# An antibody Fv against an Activator of Hsp90 ATPase homologue domain

## The starting design

The starting design was an antibody Fv modelled against an Activator of Hsp90 ATPase homologue 1/2-like C-terminal domain-containing protein from Actinomycetota. All structures and binding outcomes described here were computed, not measured.

Target sequence: MSCIKEVLLPVGADDAWEAVTEPEALEEWLADAVELDLREGGSATFVLPDGEERRAIVEEVSPGERWSFWWWTGDAPGSRVTVELAPAIGGTTVRVTEAPVGPWASAAAPLAAPRRTATPGQRPLTIA

Starting design: VH: QVQLQESGPGLVKPSETLSLTCTVSGYSGTSRIYDNWIRQPFGKGLEWMGYIYLGGFTQFNPSLKNRVTISRDTSKNQFSLKLSSVTAADTAVYYCARMDTSQKSEYWGQGTTVTVSS VL: DIQMTQSPSSLSASVGDRVTITCRASQDIDGSLNWYQQKPGKAPKLLIYYNDNLASGVPSRFSGSGSGTDYTFTISSLQPEDIATYFCQQDLYVPWTFGGGTKLEIK

Computed backbone of the complex, before any changes:
Amino acid sequence: MSCIKEVLLPVGADDAWEAVTEPEALEEWLADAVELDLREGGSATFVLPDGEERRAIVEEVSPGERWSFWWWTGDAPGSRVTVELAPAIGGTTVRVTEAPVGPWASAAAPLAAPRRTATPGQRPLTIA
Amino acid sequence: QVQLQESGPGLVKPSETLSLTCTVSGYSGTSRIYDNWIRQPFGKGLEWMGYIYLGGFTQFNPSLKNRVTISRDTSKNQFSLKLSSVTAADTAVYYCARMDTSQKSEYWGQGTTVTVSS
Amino acid sequence: DIQMTQSPSSLSASVGDRVTITCRASQDIDGSLNWYQQKPGKAPKLLIYYNDNLASGVPSRFSGSGSGTDYTFTISSLQPEDIATYFCQQDLYVPWTFGGGTKLEIK
Repeated sequence: MSCIKEVLLPVGADDAWEAVTEPEALEEWLADAVELDLREGGSATFVLPDGEERRAIVEEVSPGERWSFWWWTGDAPGSRVTVELAPAIGGTTVRVTEAPVGPWASAAAPLAAPRRTATPGQRPLTIA
Repeated sequence: QVQLQESGPGLVKPSETLSLTCTVSGYSGTSRIYDNWIRQPFGKGLEWMGYIYLGGFTQFNPSLKNRVTISRDTSKNQFSLKLSSVTAADTAVYYCARMDTSQKSEYWGQGTTVTVSS
Repeated sequence: DIQMTQSPSSLSASVGDRVTITCRASQDIDGSLNWYQQKPGKAPKLLIYYNDNLASGVPSRFSGSGSGTDYTFTISSLQPEDIATYFCQQDLYVPWTFGGGTKLEIK
């Protein structure tokens, strides 16, 4: 079960990057409260609108392009959230994917036959 | 040359705690690492016991959750398994395995046999 | 728990034959399926990860395919060194689970 959401931000890549990485900006769309150490291996916490607190560990940071984290609550299995930016006409496209994934799923070398990804909007990500 | 080696007692008495350590040598990397314990009873299939991931996040097989602990000592390049309250059903070959999904590699120890017997 | 039903449980084939082993998951695992080879007295060795990705150093005669609940492992031309037991394993949902294995022999 996975969710994909895309949105066009009418800003350049640097401003889009701030919108998806700065805690105060994330607090406008992802969670009610965010603490984030944005580096590979950094920890994070998110307080969602329903009061649920999720812990996270940052997995990848490619400045201006992409970052991902694994998040969970309690002892339940977690999921990966990936935030990707791409240039687009009129600004920057932001794609947010949330999925329970196996450890190999993000081995993202291009394949001769692409692994299936969820179609945008097929399973919407809960964005606060 | 990456090598993993399990160490610990090969004989454990019922009701005691099984304790194993996996020592990793020849490895350089800090990317997305899953350190796993897997066991195989003689002549039977493989059972995943759990992993420890980046940042100390752990997941355990629910059938073992209350008995299993996995920990990591990065200063010694080691990770460990503790399985409490063992019975004869816990007799198996125990493997440690490291998955590095950034380098797309997986390494296994040779396995160590643990027998639970009075 | 996701049950991994692997068939056949044993298989005998000649050098040069195409060998096919199947694995069915009790629910959709979205391609998160790996294939392992285990020779007697040795640890398992990863051959195929995430459905159809060949692990480093693994000969190209090995391949994987499938989707959803149904997955297939293929050896395009069986070699004598391929005598082993083969396992599928899903790693999408905890607990990660293995199939029962397929013992492959040369006749």

Numbering runs sequentially along each chain. Heavy-chain CDR-H2 lay against the target's strands at Ile57, Glu59, Trp70 and Trp72. A target loop bearing Pro103 and Trp104 sat between the two antibody chains. Each design was compared with the parent sequence, the best found up to that point.

## Around the target's Pro103 and Trp104

The first design changed heavy-chain Tyr34 to Phe and light-chain Tyr49 to Phe. These tyrosines had rested on target Pro103 and Trp104, respectively. For this binder, the pair was predicted to be binding-neutral, and the parent sequence stayed. Both rings kept their partners despite a shift in pose, and Phe49 also reached target Ala107, so neither hydroxyl appeared essential.

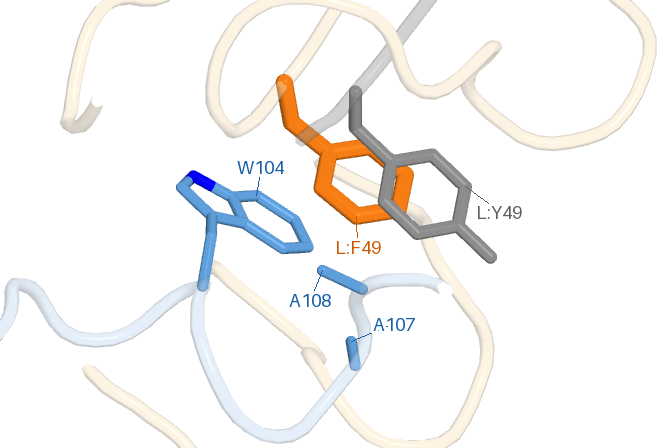
Light-chain Tyr49 to Phe beside target Trp104, Ala107 and Ala108, with the old side chain gray, the new one orange and target residues blue. In every panel, a dashed line is a polar contact in that particular model; a bond that most other predictions lack is treated as absent in the text.

The next combined heavy-chain Phe57 to Trp, heavy-chain Glu106 to Phe and light-chain Tyr50 to Trp. Phe57 had touched target Trp70 and Trp72, Glu106 target Trp104, and Tyr50 target Ala105. The predicted binding verdict was unfavorable. The binder moved, and Trp50 spread across target Trp104, Ala105 and Ala108. However, Trp57 traded both tryptophans for target Ala76, and Phe106 found no steady partner. Those losses probably outweighed the gain.

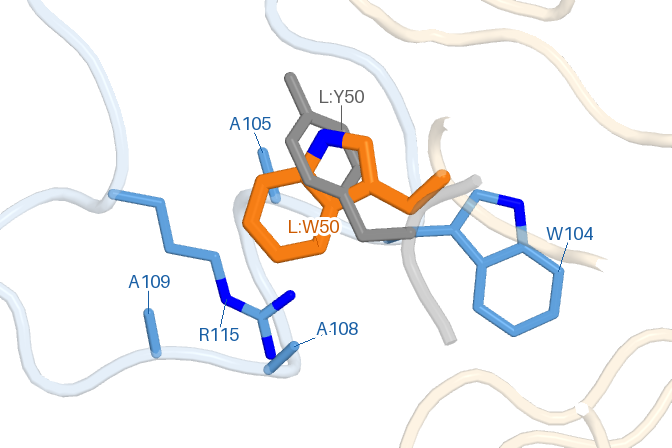
Light-chain Tyr50 to Trp with target Trp104, Ala105 and Ala108.

In CDR-L3, light-chain Asp91 to Ser and Leu92 to Phe replaced residues lying against target Pro103 and Val101, respectively. With both included, the binder was expected to underperform the parent sequence. In an altered pose, Ser91 only grazed the loop and Phe92 moved to target Pro77. Heavy-chain Thr101 also lost target Trp104, suggesting a looser grip on the loop.

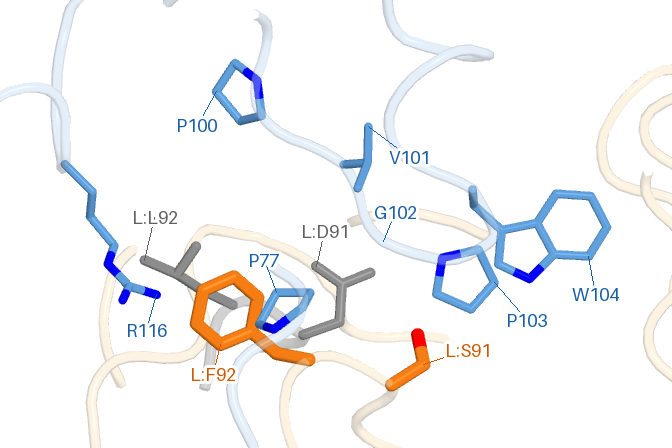
Light-chain Asp91 to Ser and Leu92 to Phe with target Pro77, Val101, Pro103 and Trp104.

Heavy-chain Tyr34 to Ile and Glu106 to Asp altered side chains touching target Pro103 and Trp104, respectively. Compared with the parent sequence, this design was predicted to reduce affinity. Ile34 still met the proline, but the shorter Asp106 had no lasting contact. Lost reach may have been the cost, or the loss of a flat ring, which generally stacks well on proline.

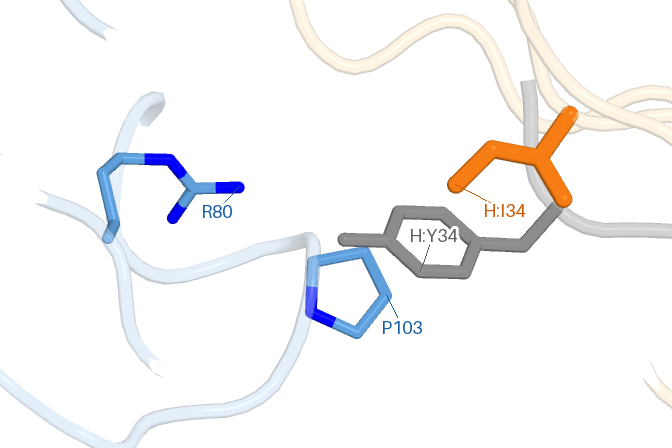
Heavy-chain Tyr34 to Ile with target Arg80 and Pro103.

In CDR-H3, heavy-chain Lys104 to Tyr came with Ser105 to Asn. The lysine had leaned on target Ala107, while the serine brushed target Trp104. The predicted effect on affinity was beneficial, and this became the parent sequence. Tyr104 settled against the target tryptophan, Asn105 remained marginal, and heavy-chain Gln59 gained target Pro77. Removing the lysine may have mattered as much as adding a ring, though the two replacements could not be separated.

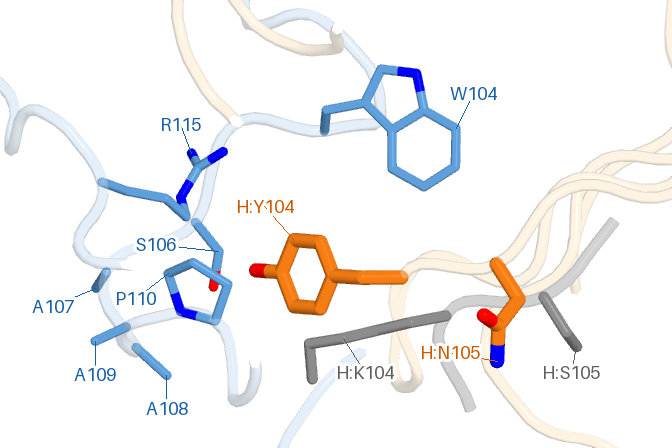
Heavy-chain Lys104 to Tyr and Ser105 to Asn with target Trp104, Ser106 and Ala107.

## The third CDRs and their neighbors

One design paired heavy-chain Met99 to Leu with light-chain Tyr93 to Trp. Met99 had contacted target Pro103 and Trp104, and Tyr93 target Pro100. Together they rendered the binder less potent in the prediction. Both new residues kept those partners, so the local contacts did not explain the result. The pose did shift, separating heavy-chain Tyr104 from target Trp104 and heavy-chain Arg32 from target Glu59.

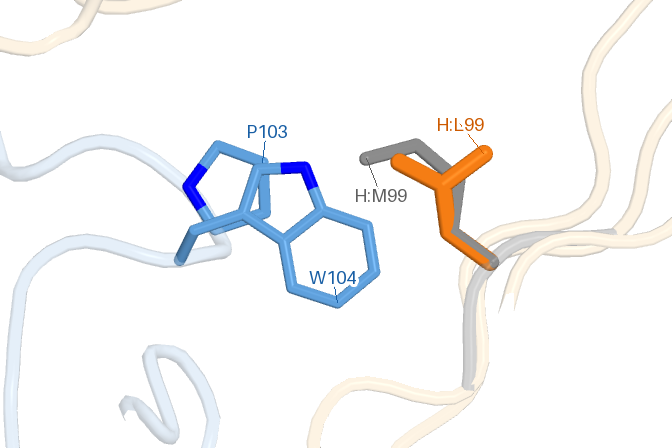
Heavy-chain Met99 to Leu with target Pro103 and Trp104, the old binder laid onto the new pose.

Light-chain Tyr93 to Trp, at target Pro100, was also tried with heavy-chain Leu54 to Met and Asn105 to Ser. Leu54 had rested on target Ile57, and Asn105 had skimmed target Trp104. For this binder, the combination was predicted to hinder binding. Trp93 added target Met1, but Met54 had no steady partner. Heavy-chain Tyr53 gave up its hydrogen bond to target Glu59 and moved to target Ala76 and Pro77. This drift off the strands was a plausible cause.

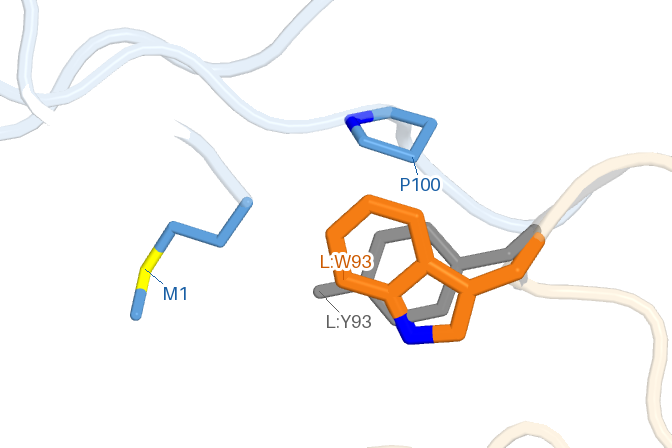
Light-chain Tyr93 to Trp with target Met1 and Pro100, the old binder laid onto the new pose.

Heavy-chain Thr101 to Arg was combined with light-chain Tyr50 to Ser and Asn51 to Met. Thr101 had touched target Pro103 and Trp104, Tyr50 had touched target Ala105, and Asn51 had no regular partner. The computed verdict was strongly unfavorable. No reliable pose emerged, leaving no contacts to interpret. A long, charged arginine may have fitted poorly against these nonpolar rings, but the light-chain replacements could also have contributed.

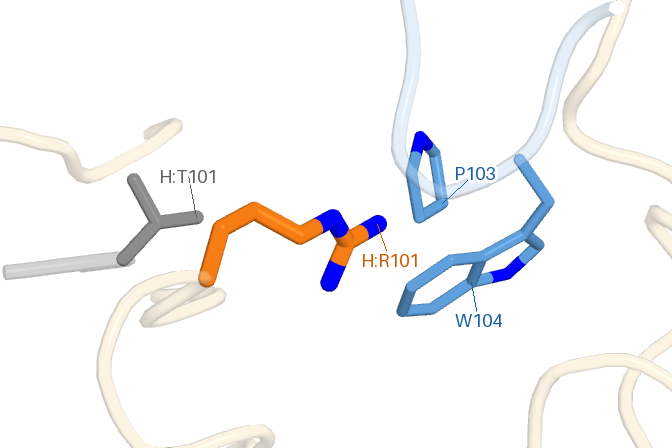
Heavy-chain Thr101 to Arg with target Pro103 and Trp104.

## The strand face and the interface rim

Heavy-chain Ser31 to Asn and Asn105 to Ser changed residues that only brushed target Glu40 and Trp104, respectively. With this pair included, the binder was expected to fall behind the parent sequence. Asn31 lay against target Leu111, Ser105 stayed peripheral, and heavy-chain Arg32 moved away from the like-charged target Arg80. None of this clearly accounted for the decline.

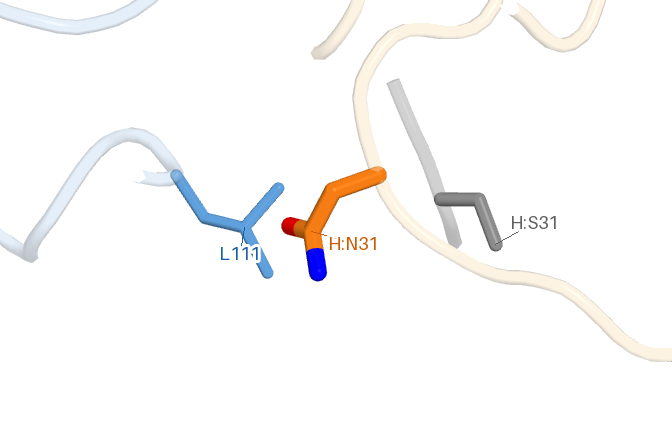
Heavy-chain Ser31 to Asn with target Leu111, the old binder laid onto the new pose.

Another design carried heavy-chain Tyr53 to Leu, heavy-chain Leu54 to Glu and light-chain Asp91 to Leu. Tyr53 had hydrogen-bonded to target Glu59 and touched Trp70, while Leu54 had covered target Ile57 and Asp91 target Pro103. The trio was predicted to lower affinity relative to the parent sequence. Leu91 kept the proline, but CDR-H2 slid, putting Leu53 on target Pro77 and Glu54 at the edge of target Asp75. Leucine cannot supply tyrosine's hydrogen bond, and glutamate probably suited this hydrophobic spot with acidic neighbors poorly.

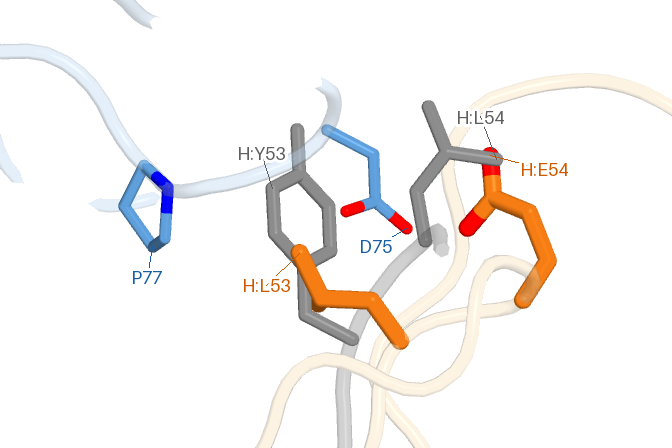
Heavy-chain Tyr53 to Leu and Leu54 to Glu with target Asp75 and Pro77, the old binder laid onto the new pose.

Heavy-chain Gln59 to Glu, Tyr104 to Asp and Asn105 to Ser came next. Gln59 had hydrogen-bonded to the backbone of target Asp75 and Ala76 and touched Pro77. Tyr104 had rested on target Trp104, which Asn105 grazed. No real effect on affinity was expected, and the parent sequence was retained. All three new residues made only glancing contact, while light-chain Tyr50 gained target Trp104. Either that compensated, or the lost contacts, including the Tyr104 ring's, had contributed little.

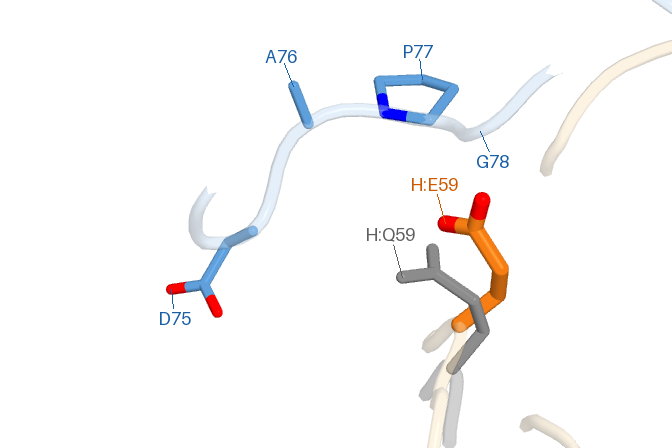
Heavy-chain Gln59 to Glu with target Asp75, Ala76, Pro77 and Gly78.

In CDR-L1, light-chain Gly31 to Lys and Asn34 to Thr changed one residue without a steady partner and one just within reach of target Trp104. The modelled binder was rendered less potent. Neither position gained contact, yet the pose changed and heavy-chain Tyr53 again left target Glu59 for the Asp75 to Pro77 stretch. The effect was probably indirect, perhaps through loop shape or the seating of the two chains.

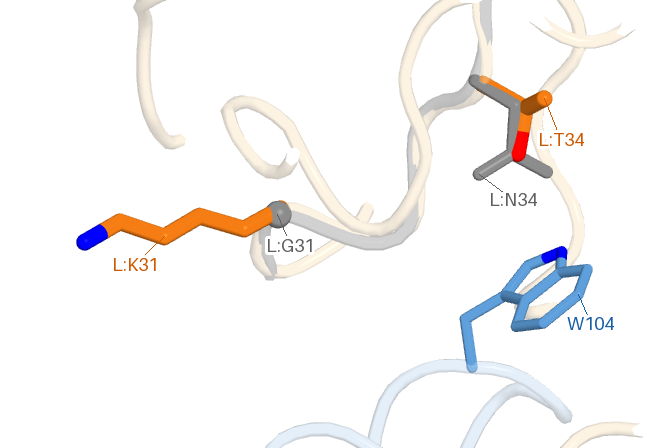
Light-chain Gly31 to Lys and Asn34 to Thr with target Trp104, the old binder laid onto the new pose.

Heavy-chain Thr30 to Ile, Leu54 to Met and Met99 to Leu were then made together. Thr30 had grazed target Glu40, Leu54 had touched target Ile57, and Met99 target Pro103 and Trp104. For this binder, they were predicted to help binding, and all three entered the parent sequence. Met54 spanned target Ile57 and Glu59, Leu99 kept both partners, and Ile30 made no lasting contact. Heavy-chain Ser31 gained a hydrogen bond to target Glu40. That bond and methionine's longer reach may have helped, but Met54 and Leu99 had each appeared in a poorer design, so their value seemed to depend on context.

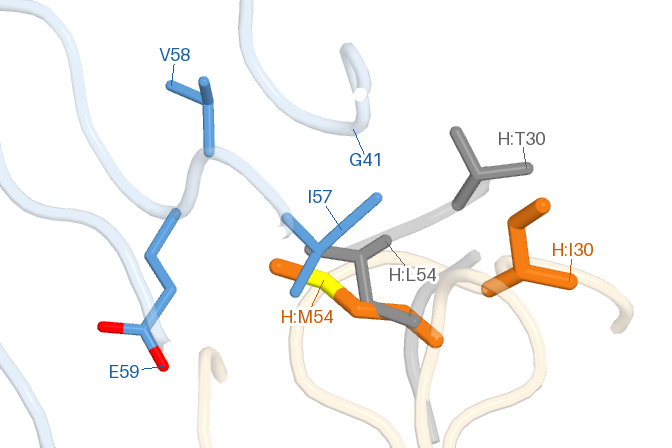
Heavy-chain Thr30 to Ile and Leu54 to Met with target Gly41, Ile57, Val58 and Glu59.

## CDR-H2 and the light-chain loops

Heavy-chain Tyr53 to Thr was paired with light-chain Asp30 to Asn. Tyr53 had lain on target Ile57 and Trp70 while hydrogen-bonding to Glu59, and Asp30 had no consistent contact. The predicted verdict on this pair was strongly unfavorable. The binder shifted, with Thr53 bonding to target Asp75 and Asn30 skimming target Arg80. Heavy-chain Ser31 lost target Glu40, and heavy-chain Phe57 lost target Trp70. Like leucine, threonine probably could not replace a residue that offered both a broad ring and a far-reaching hydroxyl.

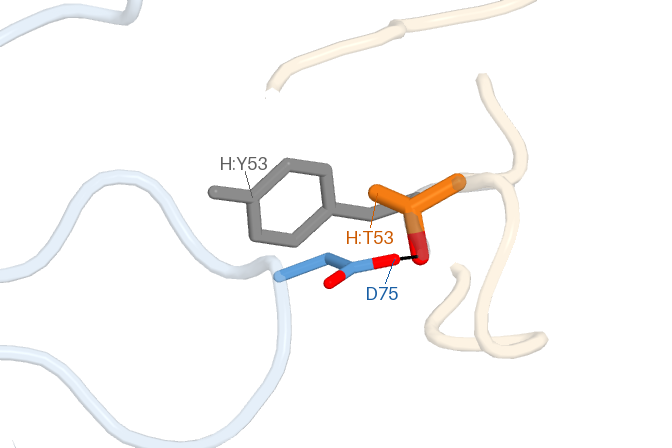
Heavy-chain Tyr53 to Thr with target Asp75, the old binder laid onto the new pose.

A further design combined heavy-chain Gly55 to Asp, heavy-chain Asn105 to Leu and light-chain Tyr93 to Asn. Gly55 and Asn105 had brushed target Ile57 and Trp104, respectively, and Tyr93 had rested on target Pro100. With all three included, the binder was expected to fall far short of the parent sequence. It could not be placed with confidence, so the cause remained uncertain. Aspartate may have strained the CDR-H2 turn, or asparagine may have covered the proline less well than a ring.

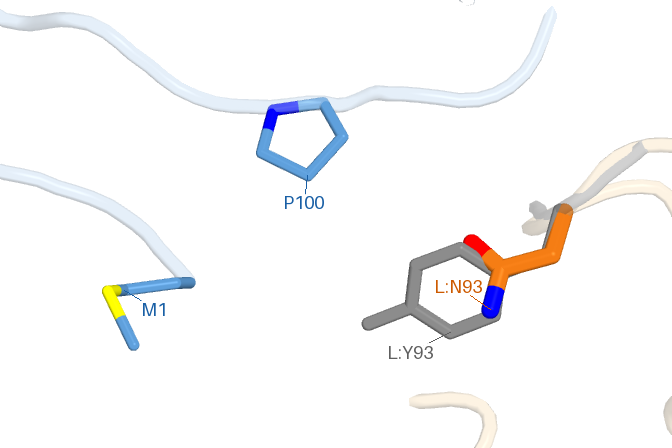
Light-chain Tyr93 to Asn with target Met1 and Pro100, the variant laid onto the earlier design's pose.

Heavy-chain Ser31 to Asn was also tested with light-chain Tyr50 to Ile and Tyr93 to Trp. Ser31 had hydrogen-bonded to target Glu40, Tyr50 now only grazed target Trp104, and Tyr93 lay on target Pro100. Compared with the parent sequence, this set was predicted to enhance affinity, and it was kept. Asn31 and Trp93 preserved their contacts, while Ile50 fitted against target Trp104. Light-chain Asp30 gained a salt bridge to target Arg115, and heavy-chain Phe57 added target Pro77. These new contacts may explain the gain, since Asn31 and Trp93 had both featured in weaker predictions before.

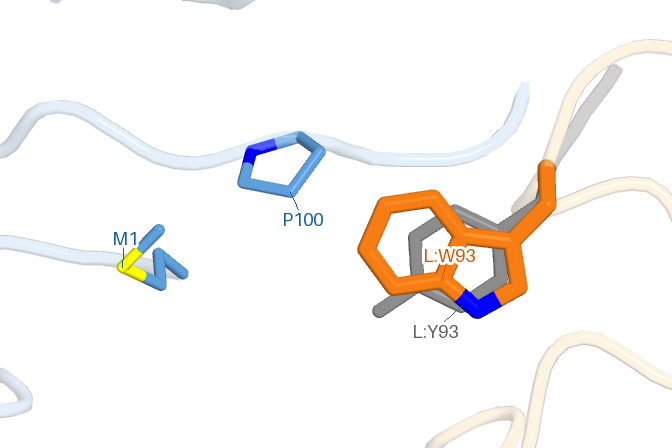
Light-chain Tyr93 to Trp with target Met1 and Pro100.

## The final interface

That last design was the best overall, with a confidently modelled interface and far better predicted binding than the start. It carried heavy-chain Ile30, Asn31, Met54, Leu99, Tyr104 and Asn105, plus light-chain Ile50 and Trp93.

Final design: VH: QVQLQESGPGLVKPSETLSLTCTVSGYSGINRIYDNWIRQPFGKGLEWMGYIYMGGFTQFNPSLKNRVTISRDTSKNQFSLKLSSVTAADTAVYYCARLDTSQYNEYWGQGTTVTVSS VL: DIQMTQSPSSLSASVGDRVTITCRASQDIDGSLNWYQQKPGKAPKLLIYINDNLASGVPSRFSGSGSGTDYTFTISSLQPEDIATYFCQQDLWVPWTFGGGTKLEIK

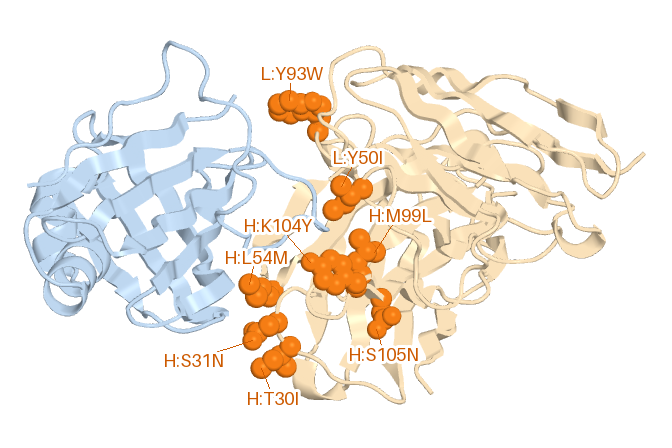
The whole final complex, with the target pale blue, the binder pale orange and side chains that differ from the start as orange spheres.

## What the target wanted from a binder

The predictions favored a close, largely nonpolar enclosure of target Pro103 and Trp104. It included rings at heavy-chain 34 and light-chain 49 and 96, and aliphatic side chains at heavy-chain 99 and light-chain 46 and 50. Heavy-chain Thr101 and Glu106 and light-chain Asp91 completed it. Alongside, light-chain Leu92 covered target Val101, and an aromatic at light-chain 93 covered target Pro100.

On the strands, they favored heavy-chain Tyr53 bonded to target Glu59, a hydrophobic residue at heavy-chain 54 over target Ile57, and heavy-chain Phe57 on target Trp70 and Trp72. At the rim, the best design offered a hydrogen-bond donor at heavy-chain 31 for target Glu40, light-chain Asp30 for target Arg115, and heavy-chain Lys65 for target Asp75.

The predictions disfavored designs that replaced heavy-chain Tyr53 or Glu106, shrank light-chain Asp91, or added charge at heavy-chain 54, 55 or 101, although none of these changes was tested alone. New contacts near target Asp75 to Pro77 never made up for losing the tyrosine's bond to target Glu59.